Mutating a nanobody against endo-arabinase

An asparagine sits in a loop of endo-arabinase, an enzyme from Bacteroidota, and the starting nanobody in this post gathers around it with hydrogen bonds and a tryptophan ring. Every structure and binding effect described here is a computed prediction, and none has been measured.

The target sequence is: MKKIFFLLLFSVSIGFAQSEEEAIIALLEKESATWRSGDIKAHADCWSIKPYSRILVSTQQGNSIDVPPAIMLNPPANMMGNGGTSKNSNYKMNINGANAWVSHDEESTTQEGITSYTYELRILEKIDGEWKLVGQSIHPRKIE

The starting nanobody is: EVQLVESGGGLVQAGGSLRLSCVASGINANVYFVAWYRQPPGNERDWVATIRLEIPRVADSVKGRFTVSRDNAKNTLYLQMNSLEPEDTATYYCWDFVKNIWGQGTLVTVSS

The predicted pose of the binder on its target:
């Protein structure tokens, strides 16, 4: 009885962690895709803006820009993309209960064929059973 | 605090070119999140061009004719307008969509 219950707990915990990693990746890819497509509402649904939320953007010239996080909830349509493709890779994450931090690489290619490369740090919380972005830091690498 | 000032507008014949400038000034001024808009006479403001994270974008109506660029050392956003048409007649504004600040505008008149 205890051995069977213990195995079930381990199985649930292991499956839960894999499910959470997959859910976080799906959220991040949804956020990138809806930003590129210009879907304001679907993009906003990826975010939960908190008093401690930060969005920080580095430039190739070494400046840092503090972006008001509320912009993610209702960005001007011209800030958003109009197509193209992206590929996220090199995910590294730490999931601790309802909190996660994730880093990844992103390659983003416009419809005109211009490719940009970034390092991204994403901060997430699980709210009402769903992962949401609460902050991020974006660091450009190069443009080709 | 931060101010945006457009310049470079004027009267030009169809087929001609103009280069507009938008200069940001003030403490922590920058043009990283500044876009070009235009307001044709009697109409609403329309988006024209943006640079976001070094990626330029222009409206479909001006693609191939207008180019947006930035000189961060001068806190200046540029709009190069080529092959101008009478329909391009408008007051051109720059807008910092992070700080929600508009410039005063510069008038472009394209005669036939």
């Amino acid at each position: 009885m205890k051995k069977i219950f213990f195995l079930l707990l381990f199985s649930v915990s292991i499956g839960f962690a894999q499910s959470e990693e997959e859910a976080i990746i799906a959220l991040l890819e949804k956020e990138s895709a809806t930003w590129r497509s210009g879907d304001i509402k679907a993009h906003a649904d990826c975010w939960s803006i908190k008093p401690y939320s930060r969005i920080l953007v580095s430039t190739q010239q070494g400046n840092s820009i503090d972006v008001p996080p509320a912009i993610m909830l209702n960005p001007p349509a011209n800030m958003m993309g109009n197509g193209g493709t992206s590929k996220n890779s090199n995910y590294k994450m730490n999931i601790n209960g309802a909190n996660a931090w994730v880093s990844h690489d992103e390659e983003s290619t416009t419809q005109e064929g211009i490719t940009s490369y970034t390092y991204e740090l994403r901060i997430l919380e699980k709210i009402d059973g769903e992962w949401k972005l609460v902050g991020q830091s974006i660091h450009p690498r190069k443009i080709e | 605090e931060v101010q945006l000032v457009e310049s470079g507008g004027g009267l030009v014949q169809a087929g001609g070119s103009l280069r507009l400038s938008c200069v940001a000034s003030g403490i922590n001024a920058n043009v990283y999140f500044v876009a070009w808009y235009r307001q044709p006479p009697g109409n609403e403001r329309d988006w024209v061009a943006t640079i976001r994270l070094e990626i330029p974008r222009v409206a479909d109506s001006v693609k191939g004719r207008f180019t947006v660029s930035r000189d961060n050392a001068k806190n200046t956003l540029y709009l190069q307008m080529n092959s101008l048409e009478p329909e391009d007649t408008a007051t051109y504004y720059c807008w910092d969509f992070v700080k929600n600040i508009w410039g005063q505008g510069t008038l472009v008149t394209v005669s036939s």

Numbering runs sequentially along each chain, with no antibody scheme. The asparagine is target N78, met by nanobody Y37, W47, T50 and R57. Among the nanobody's binding loops, CDR1 lays Y32 and F33 across the target strands around I65, CDR2 reaches target M79 and I114, and CDR3 covers target P68, I71 and P76. Each variant is built on, and compared with, the best design so far, called the template.

P56L, in CDR2, outperforms the starting design in silico and becomes the template. Neither proline nor leucine holds a steady contact here, but nanobody Y32 now meets target Q61 and nanobody R57 meets target N82. Removing a rigid proline may let the loop settle differently.

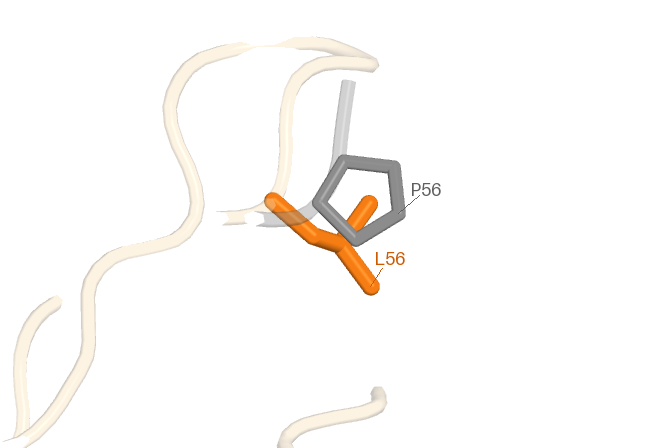
P56L, with no target residue near enough to draw; close-ups show the old side chain in gray, the new in orange and target residues in blue. Only one of the repeated predictions is pictured each time, with dashes for its possible hydrogen bonds; the text goes by what most predictions agree on, which may be fewer bonds.

R52V/V98I outperforms the template in silico, and both mutations are kept. In CDR2, valine stays against target M79 but gives up arginine's hydrogen bond to that backbone and its contact with target W35. In CDR3, the longer isoleucine reaches target P68 as well as V67. Nanobody F33 also picks up target M79, and F97 picks up target P76. Better hydrophobic packing is a plausible reason, though neither mutation can be credited alone.

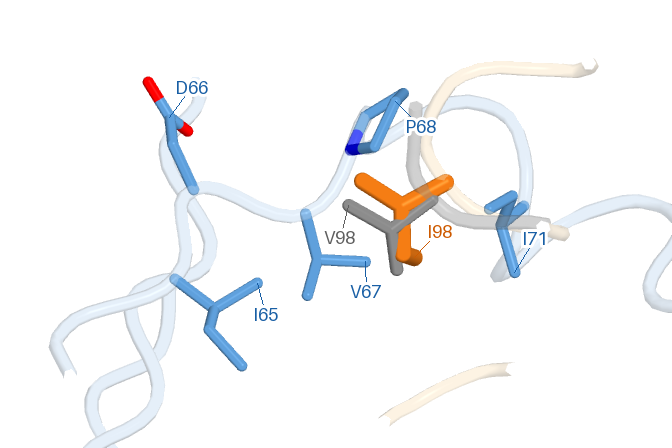
V98I beside target I65, D66, V67, P68 and I71.

Y32F/V52I/I98L underperforms in silico and is dropped. Phenylalanine keeps tyrosine's packing but lacks the hydroxyl that bonds to target N63. Nanobody I52 still touches target M79, and L98 adds target I71. The missing hydrogen bond is a suspect, but the three mutations cannot be separated here.

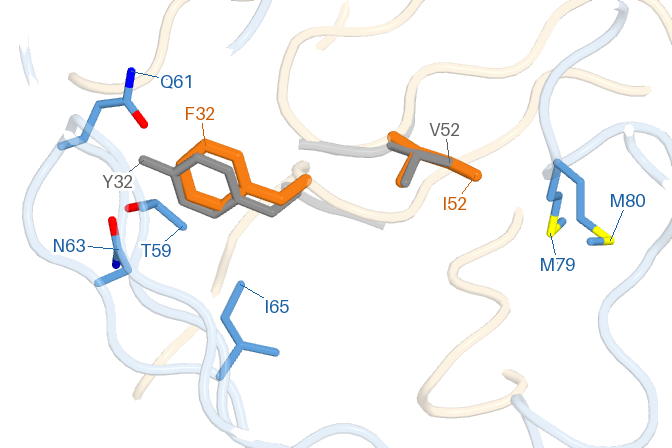
Y32F and V52I with target T59, Q61, N63, I65, M79 and M80.

With Y32A/F97S, the nanobody underperforms by a wide margin in silico, so the template stands. The variant has no reliable placement on the target. In the template, Y32 covers target T59, Q61, N63 and I65, while F97 rests on target P76. Losing both rings probably removes too much contact surface.

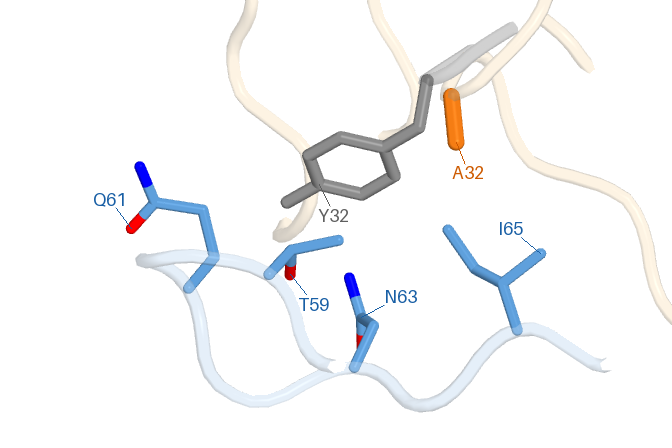
Y32A with target T59, Q61, N63 and I65.

F33V, in CDR1, heavily underperforms in silico and is discarded, again without a trustworthy model of the complex. The template's phenylalanine spans target V57, I65, V67 and M79. Valine is also hydrophobic, but presumably too short to bridge that patch.

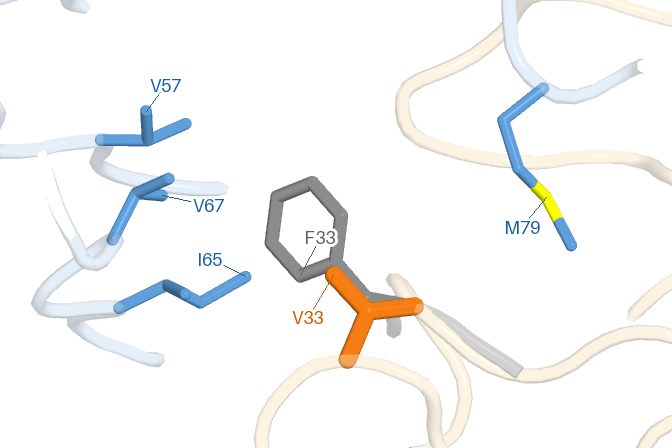
F33V with target V57, I65, V67 and M79.

Y32G underperforms severely in silico and is not kept. Glycine only grazes target I65, leaving target T59, Q61 and N63 without their tyrosine. A hydrogen bond appears between nanobody N72 and target Q61, but apparently cannot make up for the side chain.

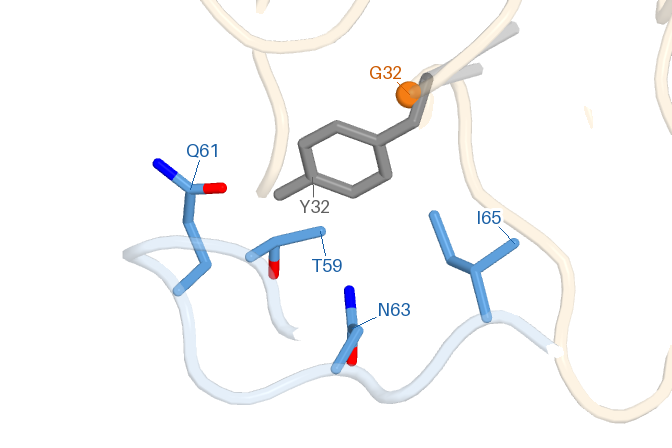
Y32G with target T59, Q61, N63 and I65.

The variant Y32L/F33L/T50V greatly underperforms in silico, and the template is unchanged. Its position on the target is too uncertain to read contacts from. Leucines may be poor substitutes for the two flat CDR1 rings, although T50V, which removes a CDR2 hydroxyl close to target N78, could also contribute.

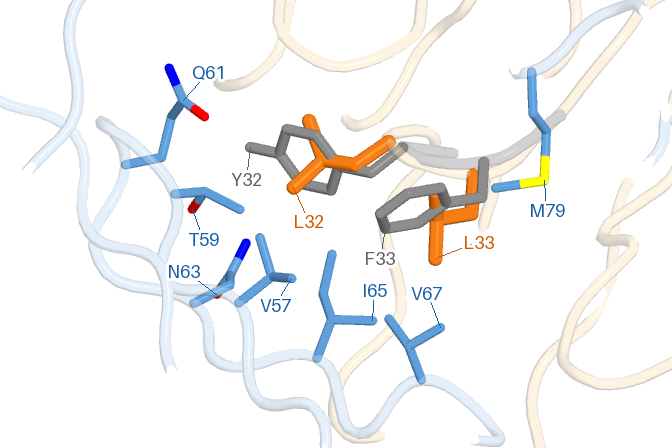
Y32L and F33L with target V57, T59, Q61, N63, I65, V67 and M79.

F97V, in CDR3, roughly matches the template in silico and is not adopted. Valine keeps the contact with target P76 and adds M79, while nanobody Y32 slips away from target Q61. A smaller hydrophobic side chain seems able to do phenylalanine's job here.

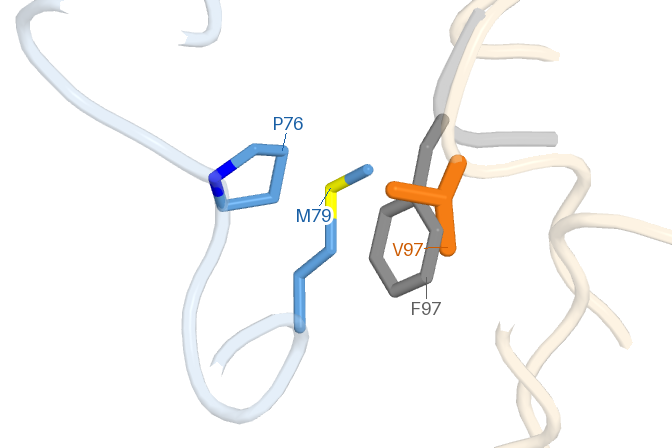
F97V beside target P76 and M79.

Y32F, on its own, underperforms sharply in silico and is set aside. The ring still lies against target T59, Q61, N63 and I65, and the only contact lost is the hydrogen bond to N63. This isolates the hydroxyl, suggesting that this partly polar patch needs a hydrogen-bonding partner as well as a ring. The milder drop with Y32F/V52I/I98L hints that the accompanying mutations offset some of the loss.

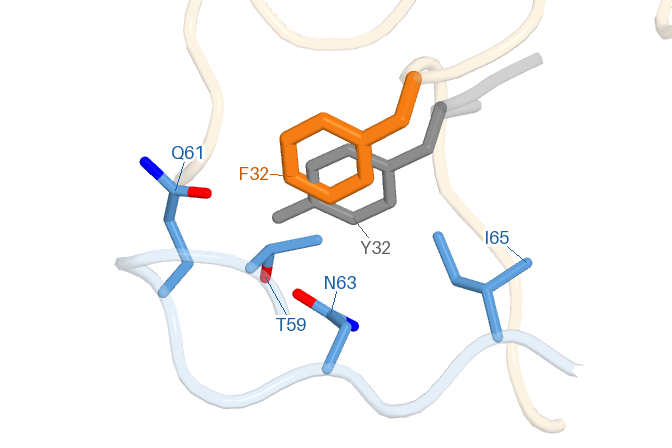
Y32F with target T59, Q61, N63 and I65.

N30V, in CDR1, comes out about level in silico, so asparagine stays. Valine rests against target N63 and I65, where asparagine only brushes I65. The added contact brings no clear predicted benefit.

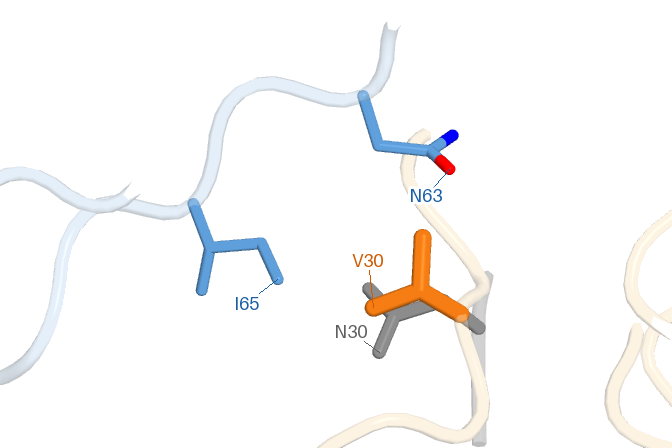
N30V beside target N63 and I65.

F97Y outperforms the template in silico and is carried forward. Tyrosine keeps target P76, adds M79 and forms a hydrogen bond to the backbone of N78. Since valine also reaches M79 without a gain, the hydrogen bond is the likelier explanation. Elsewhere, nanobody R57 bonds to target N82 and nanobody N30 and I98 settle against target I65, while Y32 loses its contact with target Q61.

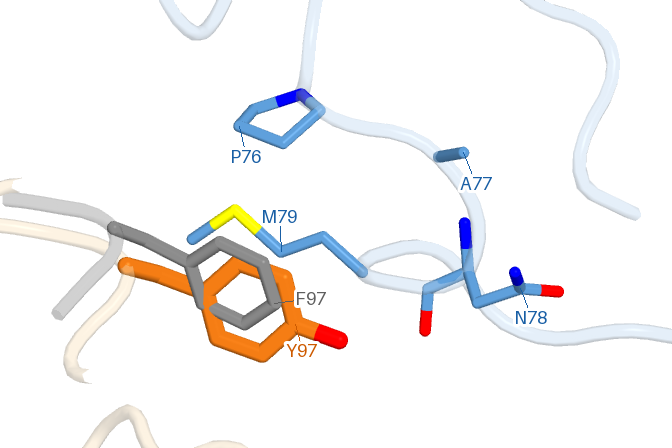
F97Y with target P76, A77, N78 and M79.

I55G/V58R/W95M outperforms in silico and becomes the new template. In CDR2, V58 has no lasting contact, whereas R58 lies against target E112, forming a salt bridge with it and a hydrogen bond through its own backbone. The other mutations give up packing: G55 loses target R36 and only skims T110, and M95, in CDR3, leaves target P76. Meanwhile, the backbone of nanobody L56 bonds to target T110, and framework Y37 bonds to target A77 and N78. The new charge pair is a tempting explanation, but nanobody K63 loses its own salt bridge to E112, and no variant separates the three mutations.

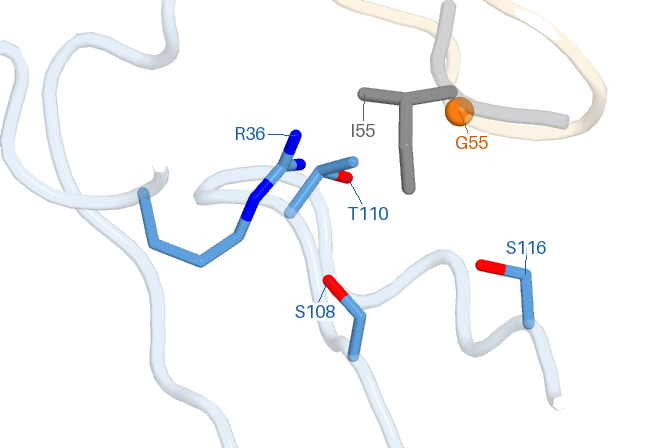
I55G with target R36, S108, T110 and S116.

L53V, in CDR2, underperforms by a large margin in silico and is rejected. No dependable complex emerges. The template's leucine touches target V57 and P140, and the shorter valine, which branches nearer the backbone, may fail to reach them or may distort the loop.

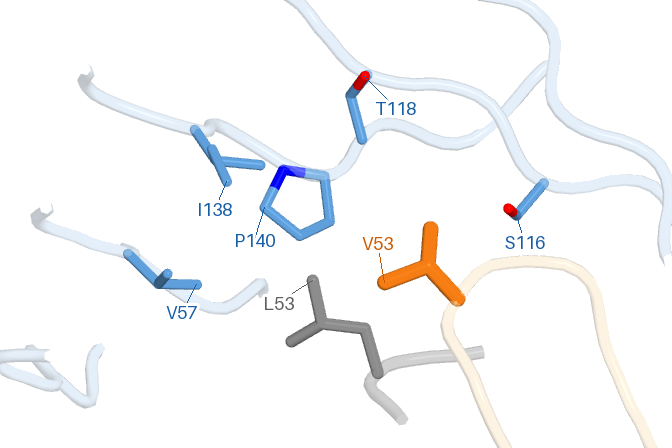
L53V laid onto the template's pose, with target V57, S116, T118, I138 and P140.

V34M, in CDR1, outperforms in silico and joins the template. Neither side chain stays in contact with the target, so the effect looks indirect. The backbones of nanobody E54 and G55 now bond to target S116, and L56 meets target I114, while nanobody F33 leaves target M79 and L53 leaves target V57. Methionine may repack the nanobody's interior and shift CDR2 toward the target strand.

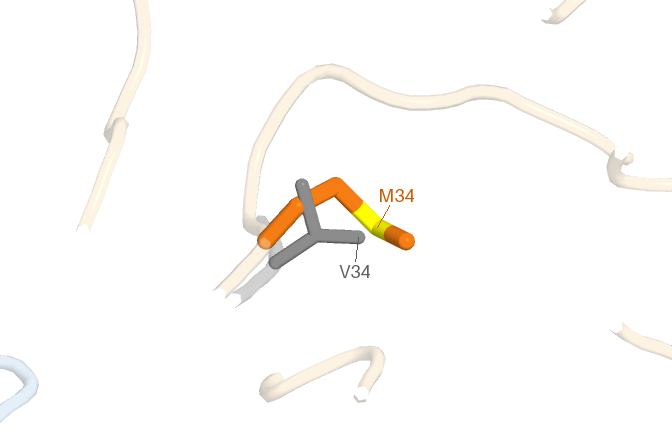
V34M, with no target residue near enough to draw.

With I98P, in CDR3, the design strongly underperforms in silico, and isoleucine is retained. Both residues touch target I65 and V67, so the contacts do not explain the drop. Proline restricts the backbone and removes its amide hydrogen, which might strain the loop.

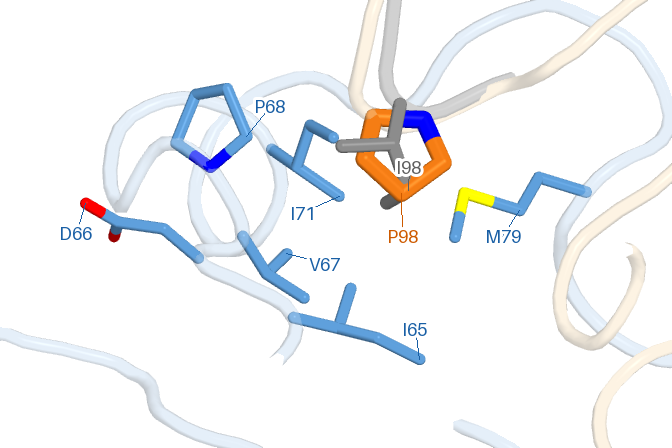
I98P with target I65, D66, V67, P68, I71 and M79.

Y97R underperforms badly in silico, leaving the template as it is. Arginine bonds to the backbone of target A77, but loses tyrosine's packing against target P76, N78 and M79 and its bond to the N78 backbone. Nanobody Y37 also loses its bonds to this loop. A flexible, charged side chain seems ill suited to a spot that accepts valine, phenylalanine and tyrosine.

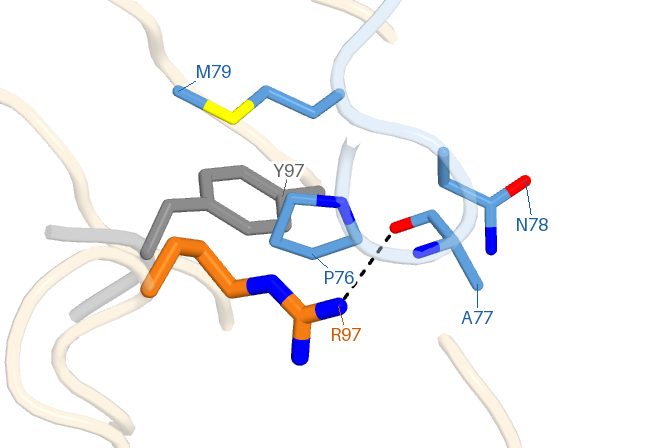
Y97R with target P76, A77, N78 and M79.

The best design overall is the template that includes V34M. It carries V34M/R52V/I55G/P56L/V58R/W95M/F97Y/V98I, far outperforms the start in silico and has a confidently predicted interface.

Its sequence is: EVQLVESGGGLVQAGGSLRLSCVASGINANVYFMAWYRQPPGNERDWVATIVLEGLRRADSVKGRFTVSRDNAKNTLYLQMNSLEPEDTATYYCMDYIKNIWGQGTLVTVSS

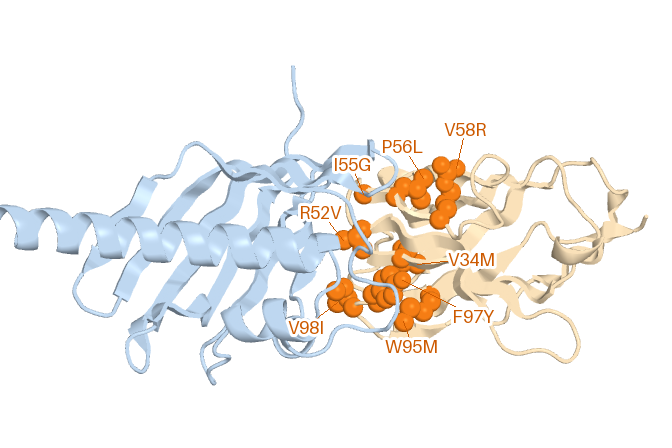
The final complex, with the target in pale blue, the nanobody in pale orange and side chains that differ from the start as orange spheres.

The predictions favor a nanobody with aromatic anchors on both the target's strands and its N78 loop. Position 32 does best with tyrosine, whose ring covers target T59 and I65 and whose hydroxyl finds a polar partner, target N63 in earlier models and Q61 in the final one. Position 33 favors phenylalanine over the hydrophobic target V57 and I65. Position 97 tolerates valine but prefers tyrosine, which both packs against the loop and bonds to its backbone, alongside the contacts that nanobody Y37, W47, T50 and R57 make with target N78.

Around these anchors, the favored design has leucine at 53 against target P140, isoleucine at 98 against target I65 and V67, and methionine behind the interface at 34. Its CDR2 offers backbone hydrogen bonds to target T110 and S116 and an arginine to E112, though G55 and R58 are only tested as part of a group. The changes to avoid, on these predictions, are shrinking nanobody residues 32, 33 or 53, removing the hydroxyl at 32, and placing arginine at 97 or proline at 98.